# Mutating an antibody Fv against a C2 NT-type domain

The target is a C2 NT-type domain-containing protein from commelinid plants, possibly a single domain of it. Its site spans strands, helical segments and loops, with hydrophobic side chains lying among charged ones.

Target: MFKLHRYRSDRFGEKVEFKLSNLQAVKVPRGWDKLLLSIVSVESGKTIARTGRATVRSGNCQWTETESIWVSQDDASKELEECRFKIVVSPASSRSVVIGEVTLNLADYLSSGETGPLLLPLKKCDSGTTLQVKITRLSKKISLTRF

Starting Fv: VH: EVQLQQSGAELVKPGASVKLSCTASGFTITGYVMHWVKQRPEQGLEWIGRINPESGNTKYDPKFQGKATITADTSSNTAYLQLSSLTSEDTAVYYCARLMGEYYWGQGTTLTVSS VL: DIVLTQSQKFMSTSVGDRVSVTCKASQNVEGFFAWYQQKPGQSPKALIYSALNRQSGVPDRFTGSGSGTDFTLTISNVQSEDLAEYFCQQKFSKIVTFGGGTKLEIK

A model of the two together, with the target as the first chain:
């Protein structure tokens, strides 16, 4: 096995998996056919996950897949309030277009075994579009890669 | 059943220090950020700060920097608030809280600073 | 600090009515917003978290609405046990702040 070791001596740690499921947007503005969600790290600005496209029906858009977000233990332990991610709703035809977005702090769910579906009001939209999501924390240990 | 049990009422003299405790049952504090809040009738709820008991990292409202010290003892499942150089302005009810997952508050500890 | 303003310090209502408690944030707090109930002699109890989401065990007659800077707690079909003070809270910033409270009187 090749050793993957960053020269700058990155801290090693466990990764925590969060599973986002029951993804649904409601009160979607008229005129959109298919939407996708992008999950963006607030700290890095990097898109870390993206759904497939889902069709808008009567202002509702539901993604049947689940998305996993892997958060390193180092990031989670920096200060639990630093695990912020944006969920960005975009047309499938143009990901640079933002229909709405919301910030989520996954640190709020590190020790919770459960959420019911959360309702998250989106900003940057004028129609009251709301995102529904269920967040499940999974205990997952990822071994450090060695030589 | 999740509970936060706080230490009993305190009557102390100005200039002294006091250490208030908050013991959790029904969960292990190492998985949560623990908060401390001050309440006075005329000033409402004032957030003091919080601790990550696993790492020991703290954050304080600047108004309480130097006044408050928050610590935790994971072996006893207890968070602590130490208040120093007490004055009459420190007379209040002090709450500990878990504001993560479901939210839980302790019953409060009344601190009276009087000569 | 993010200032939360509850413009009405006191409100009066009757059993069976609908009442709305409002809270305005000095800047956008997105969905990092909660509502509390505090009865005399008791600690605060959370009603609503993440702006819109009812804490388990809280009756359906309590609903949160709003986003950004303007938030509302609505109590429908008010009951006599709803006599309490209601506080808003934000944790968008690293410094948690609370509203000044609204005392609800039931006649």
């Amino acid at each position: 096995m090749f050793k993957l070791h960053r020269y700058r001596s990155d801290r090693f740690g466990e990764k925590v998996e969060f599973k986002l499921s029951n993804l649904q947007a409601v009160k979607v503005p008229r005129g959109w056919d298919k939407l996708l969600l992008s999950i963006v790290s607030v700290e890095s600005g990097k898109t870390i996950a993206r759904t497939g496209r889902a069709t808008v029906r009567s202002g509702n858009c539901q993604w049947t897949e689940t998305e996993s977000i892997w958060v390193s233990q180092d990031d989670a332990s920096k200060e639990l309030e630093e695990c912020r991610f944006k969920i960005v709703v975009s047309p499938a035809s143009s990901r640079s277009v933002v229909i709405g977005e919301v910030t989520l702090n996954l640190a709020d769910y590190l020790s919770s075994g459960e959420t019911g579906p959360l309702l998250l009001p989106l900003k940057k939209c004028d129609s009251g579009t709301t995102l529904q999501v269920k967040i499940t924390r999974l205990s997952k240990k990822i071994s450090l890669t060695r030589f | 059943e999740v509970q936060l049990q706080q230490s009993g009422a305190e009557l102390v003299k100005p200039g002294a220090s006091v250490k208030l405790s908050c013991t959790a049952s029904g969960f292990t504090i190492t998985g949560y950020v623990m908060h401390w809040v001050k309440q006075r009738p005329e000033q409402g709820l004032e957030w003091i700060g919080r601790i990550n008991p696993e790492s020991g990292n703290t954050k304080y409202d600047p108004k309480f920097q130097g006044k408050a010290t928050i610590t935790a003892d994971t072996s006893s499942n207890t968070a602590y608030l130490q208040l120093s150089s007490l004055t009459s302005e420190d007379t209040a009810v002090y709450y500990c809280a878990r504001l993560m997952g479901e939210y839980y508050w302790g019953q409060g500890t009344t601190l009276t600073v009087s000569s | 600090d993010i200032v939360l303003t509850q413009s009405q310090k006191f409100m009066s209502t009757s059993v069976g009515d609908r009442v709305s408690v409002t809270c305005k944030a000095s800047q956008n707090v997105e969905g990092f917003f909660a509502w509390y109930q505090q009865k005399p002699g008791q600690s605060p109890k959370a009603l609503i978290y993440s702006a819109l989401n009812r804490q388990s065990g809280v009756p359906d007659r309590f609903t949160g609405s709003g986003s950004g800077t303007d938030f509302t707690l609505t109590i429908s079909n008010v009951q006599s046990e709803d006599l309490a003070e209601y506080f808003c809270q934000q944790k968008f910033s690293k410094i948690v702040t609370f509203g000044g409270g609204t005392k609800l009187e039931i006649k």

The antibody's heavy chain (HC) and light chain (LC) are each numbered sequentially, not by an antibody scheme. All structures and outcomes here are computed rather than measured, so real binding may differ.

At the start, the LC lies against the target's strands, while the HC reaches target Leu80, Asp108 and Ser111. Each variant is compared with its parent, the best design so far.

## HC glycine 31 to valine, arginine 50 to serine, glycine 101 to arginine; LC serine 50 to isoleucine

These four mutations are predicted to destabilize the complex severely. In the parent, HC Gly31 and Gly101 make backbone hydrogen bonds to target Ser111 and Asp108, and HC Arg50 pairs with target Glu79. Added bulk or the lost salt bridge could be responsible, but the variant cannot be placed reliably on the target.

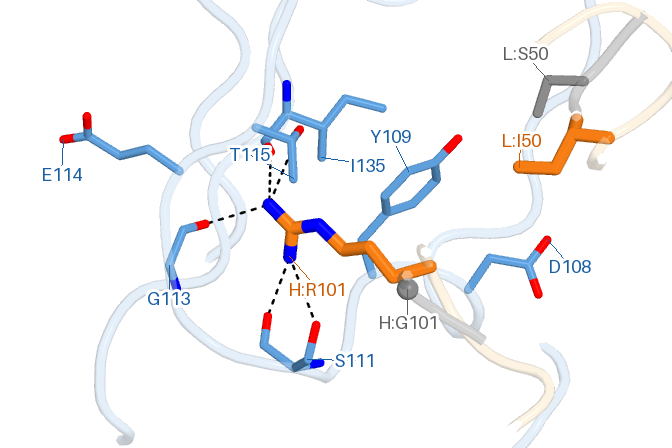
HC glycine 101 to arginine and LC serine 50 to isoleucine near target Asp108 and Tyr109, with old side chains gray, new ones orange and target residues blue. Only one of the repeated predictions is pictured each time, with dashes for its possible hydrogen bonds; the description keeps to bonds found in a majority of the models.

## HC glycine 31 to serine, asparagine 52 to tyrosine; LC glutamate 30 to tyrosine, leucine 52 to phenylalanine

With this set, predicted affinity falls sharply, and no dependable binding geometry emerges. Tyrosine cannot reproduce the salt bridge from LC Glu30 to target Lys123, and phenylalanine may fit poorly where LC Leu52 meets target Leu119 and Pro121. The individual effects remain unresolved.

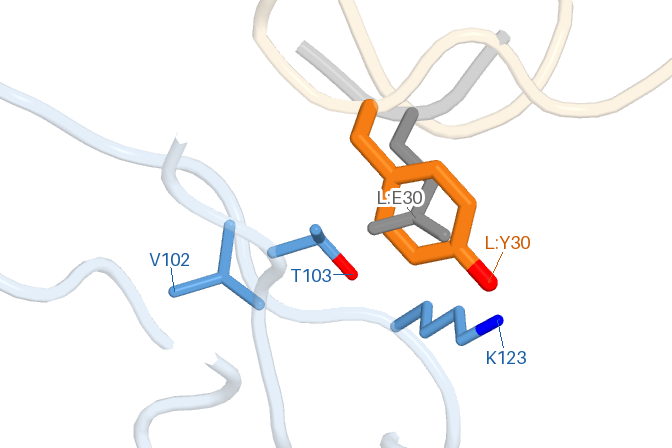
LC glutamate 30 to tyrosine, overlaid on the parent's pose beside target Thr103 and Lys123.

## HC methionine 100 to glycine; LC glutamate 30 to aspartate, phenylalanine 92 to valine, lysine 94 to proline

This combination is predicted to bind more weakly. It removes the HC Met100 side chain that rests on target Asp108 and Leu110, and shortens the LC acid that reaches target Lys123. Either might matter, although the variant's orientation is too uncertain to tell.

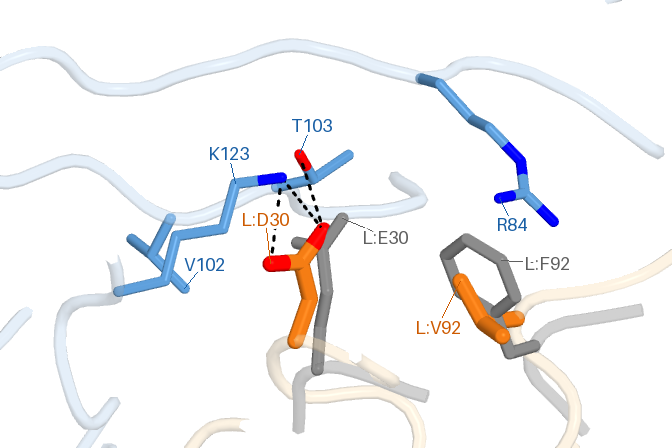
LC glutamate 30 to aspartate and phenylalanine 92 to valine, with target Arg84, Thr103 and Lys123.

## LC glycine 31 to valine

Valine here improves the modelled interface. Glycine makes no consistent contact, whereas valine nestles against target Val102, Leu120 and Pro121, probably shielding this hydrophobic patch from water. The variant becomes the parent.

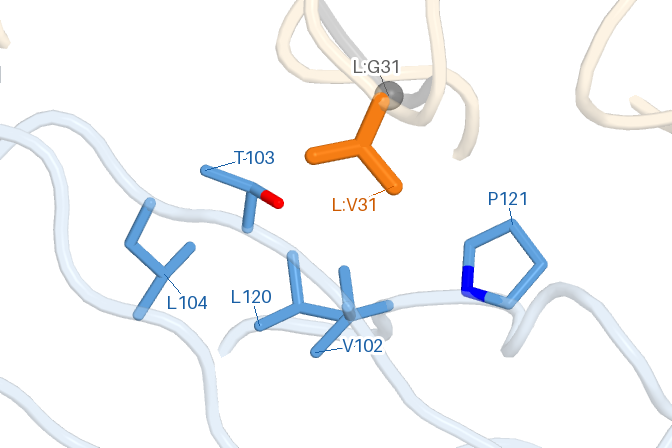
LC glycine 31 to valine beside target Val102, Leu120 and Pro121.

## HC asparagine 52 to aspartate

Aspartate sends computed binding down steeply. The asparagine only grazes target Ser77, Leu80 and Glu81, and aspartate still brushes Leu80, so contacts explain little. Repulsion between the new negative charge and target Glu81 is a plausible cause. Asparagine stays.

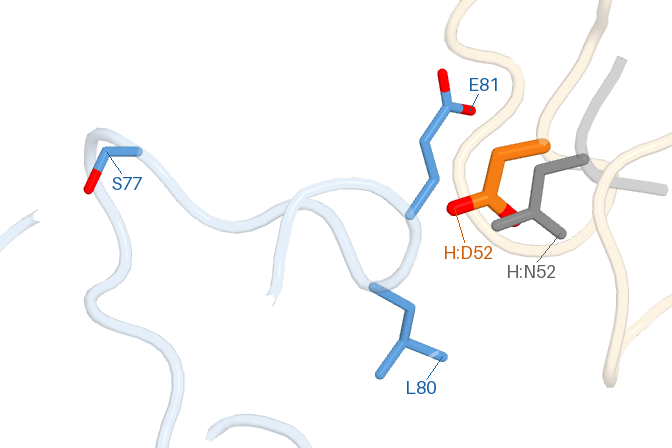
HC asparagine 52 to aspartate near target Ser77, Leu80 and Glu81.

## LC phenylalanine 92 to asparagine

This mutation is predicted to stabilize the complex. Asparagine keeps the backbone hydrogen bond to target Arg84 and adds one through its side chain, which phenylalanine cannot do. That gain apparently outweighs the loss of LC Glu30's hydrogen bonds to target Thr103 and its packing against target Lys123. LC Asn92 is carried forward.

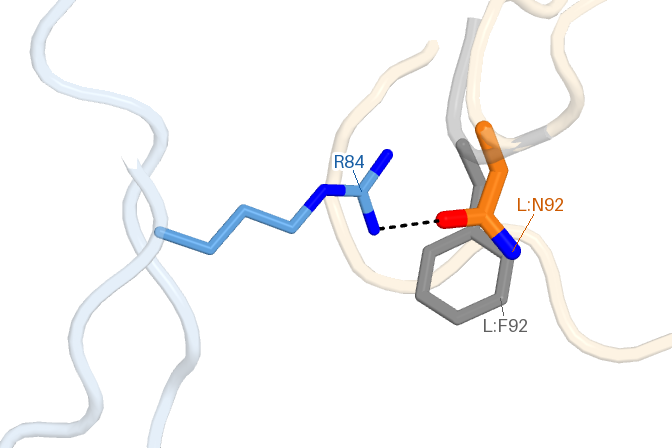
LC phenylalanine 92 to asparagine beside target Arg84.

## LC valine 31 to glycine

On returning to glycine, the Fv is predicted to bind far more weakly. Contact with target Pro121 disappears, and although LC Glu30 regains a hydrogen bond to target Thr103, the nonpolar packing seems to be worth more. The parent keeps valine.

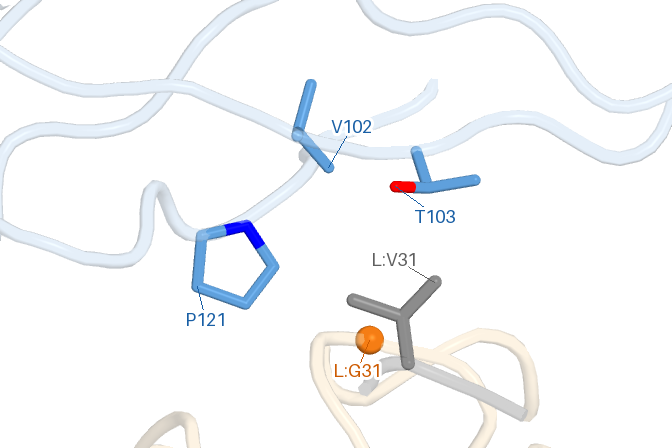
LC valine 31 to glycine, with target Val102, Thr103 and Pro121.

## HC valine 33 to threonine; LC glutamate 30 to methionine, valine 31 to tyrosine, lysine 91 to leucine

The modelled interface deteriorates greatly under these mutations, leaving no well-defined arrangement. Neutral replacements for LC Glu30 and Lys91 cannot form their salt bridges to target Lys123 and Asp108, and tyrosine may crowd target Pro121. No single mutation can be blamed.

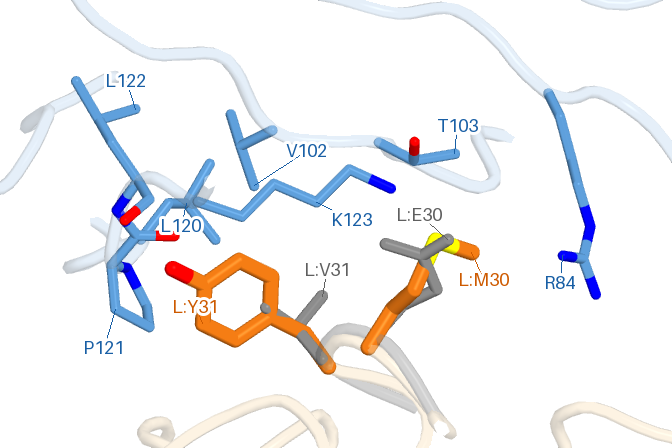
LC valine 31 to tyrosine and glutamate 30 to methionine, overlaid on the parent's pose near target Val102, Pro121 and Lys123.

## LC leucine 52 to serine

Predicted affinity falls a long way with serine. Leucine lies against target Leu119 and Pro121; serine exchanges this packing for a hydrogen bond to the Leu119 backbone. The bond is probably poor compensation for uncovering hydrophobic surface, and leucine remains.

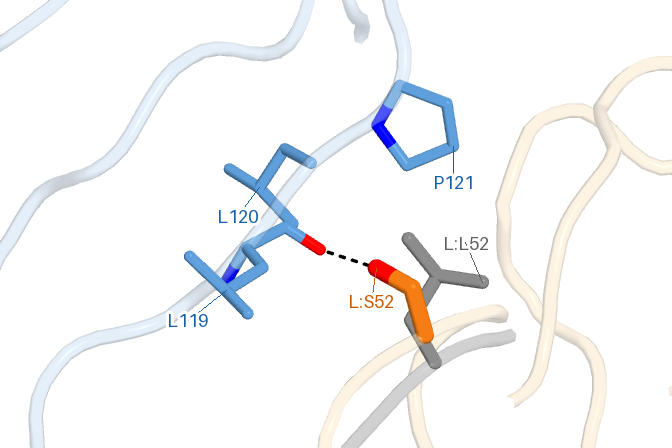
LC leucine 52 to serine beside target Leu119 and Pro121.

## LC asparagine 53 to isoleucine

Isoleucine is predicted to destabilize the complex strongly. Asparagine both touches target Leu118 and hydrogen-bonds to the backbone of target Leu119. A hydrocarbon side chain cannot supply that bond, which may explain the result, though the variant's own contacts are uncertain. The parent is unchanged.

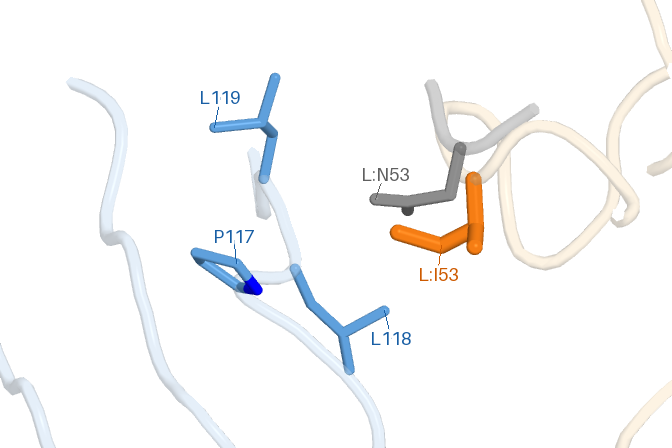
LC asparagine 53 to isoleucine, overlaid on the parent's pose near target Leu118 and Leu119.

## LC lysine 91 to asparagine

Computed binding goes down with asparagine. Lysine forms a salt bridge with target Asp108, while the shorter, neutral amide merely skims target Arg84. Charge and reach both appear useful, so lysine is retained.

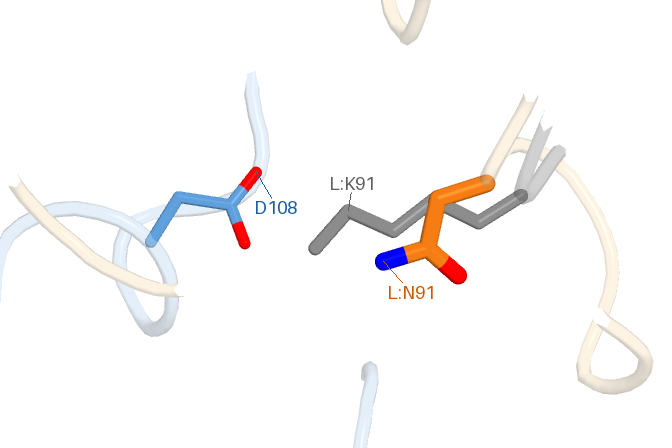
LC lysine 91 to asparagine beside target Asp108.

## LC serine 50 to glycine

The glycine variant is predicted to bind more weakly. Serine lightly touches target Tyr109 and Leu119; glycine keeps only the latter contact, and neighboring LC Tyr49 loses its packing against target Leu118. The effect may be indirect, through a more flexible loop. Serine stays.

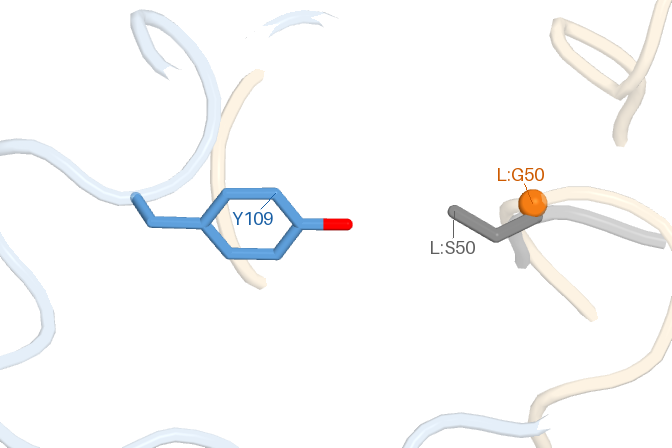
LC serine 50 to glycine near target Tyr109.

## HC glycine 31 to asparagine, glutamate 54 to lysine; LC valine 31 to isoleucine, tyrosine 49 to isoleucine

With this set, predicted affinity rises. LC Ile31 covers target Val102 and Pro121, where the current parent's valine meets only Pro121. LC Ile49 gives up the tyrosine's contact with target Leu118, while HC Asn31 and Lys54 just graze target Leu80 and Gln73, respectively. Fuller packing by LC Ile31 could contribute, but no variant isolates it. All four mutations pass into the parent.

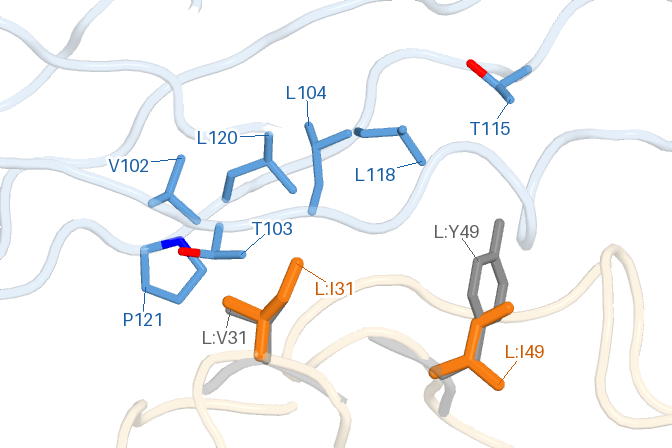
LC valine 31 to isoleucine and tyrosine 49 to isoleucine, with target Val102, Leu118 and Pro121.

## LC isoleucine 31 to leucine

Leucine makes the modelled interface deteriorate sharply. It still meets target Val102 and Pro121 and even adds Leu120, so the contacts do not account for the loss. Valine and isoleucine both branch at the beta carbon, a shape that may suit this loop better. Isoleucine is kept.

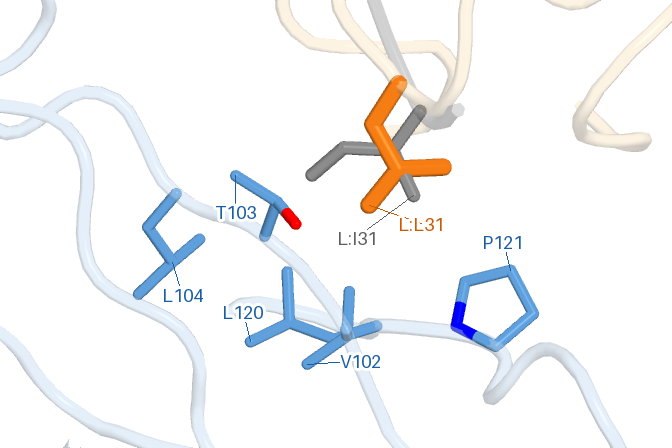
LC isoleucine 31 to leucine beside target Val102, Leu120 and Pro121.

## The resulting Fv

The best design carries HC Asn31 and Lys54 with LC Ile31, Ile49 and Asn92. It is predicted to bind much more tightly than the starting Fv.

Final Fv: VH: EVQLQQSGAELVKPGASVKLSCTASGFTITNYVMHWVKQRPEQGLEWIGRINPKSGNTKYDPKFQGKATITADTSSNTAYLQLSSLTSEDTAVYYCARLMGEYYWGQGTTLTVSS VL: DIVLTQSQKFMSTSVGDRVSVTCKASQNVEIFFAWYQQKPGQSPKALIISALNRQSGVPDRFTGSGSGTDFTLTISNVQSEDLAEYFCQQKNSKIVTFGGGTKLEIK

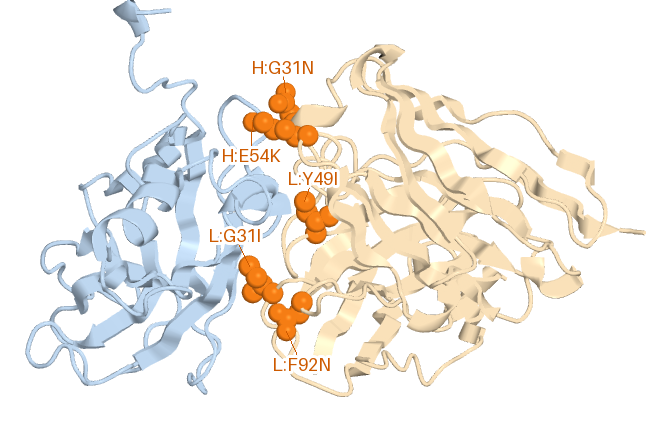
The final complex, with the target pale blue, the Fv pale orange and side chains that differ from the start as orange spheres.

## What this target wants

The predictions favor hydrophobic cover around target Pro121: a beta-branched valine or isoleucine at LC position 31, and leucine at LC position 52. They also favor matched polar partners, namely LC Asn53 for the target Leu119 backbone, LC Lys91 for target Asp108, and LC Asn92 for target Arg84.

Other modelled contacts support the interface but are not tested singly. LC Phe32 rests against target Arg84 and Thr103 through Asn105, HC Met100 covers target Leu110, and the HC Gly101 backbone bonds to target Asp108. LC Glu30 and HC Arg50 pair with target Lys123 and Glu81.

The predictions disfavor glycine or leucine at LC position 31, glycine at LC position 50, and an acid at HC position 52. They also argue against trading hydrophobic packing for a small polar group at LC position 52, or giving up the hydrogen bond of LC Asn53 or the charge of LC Lys91.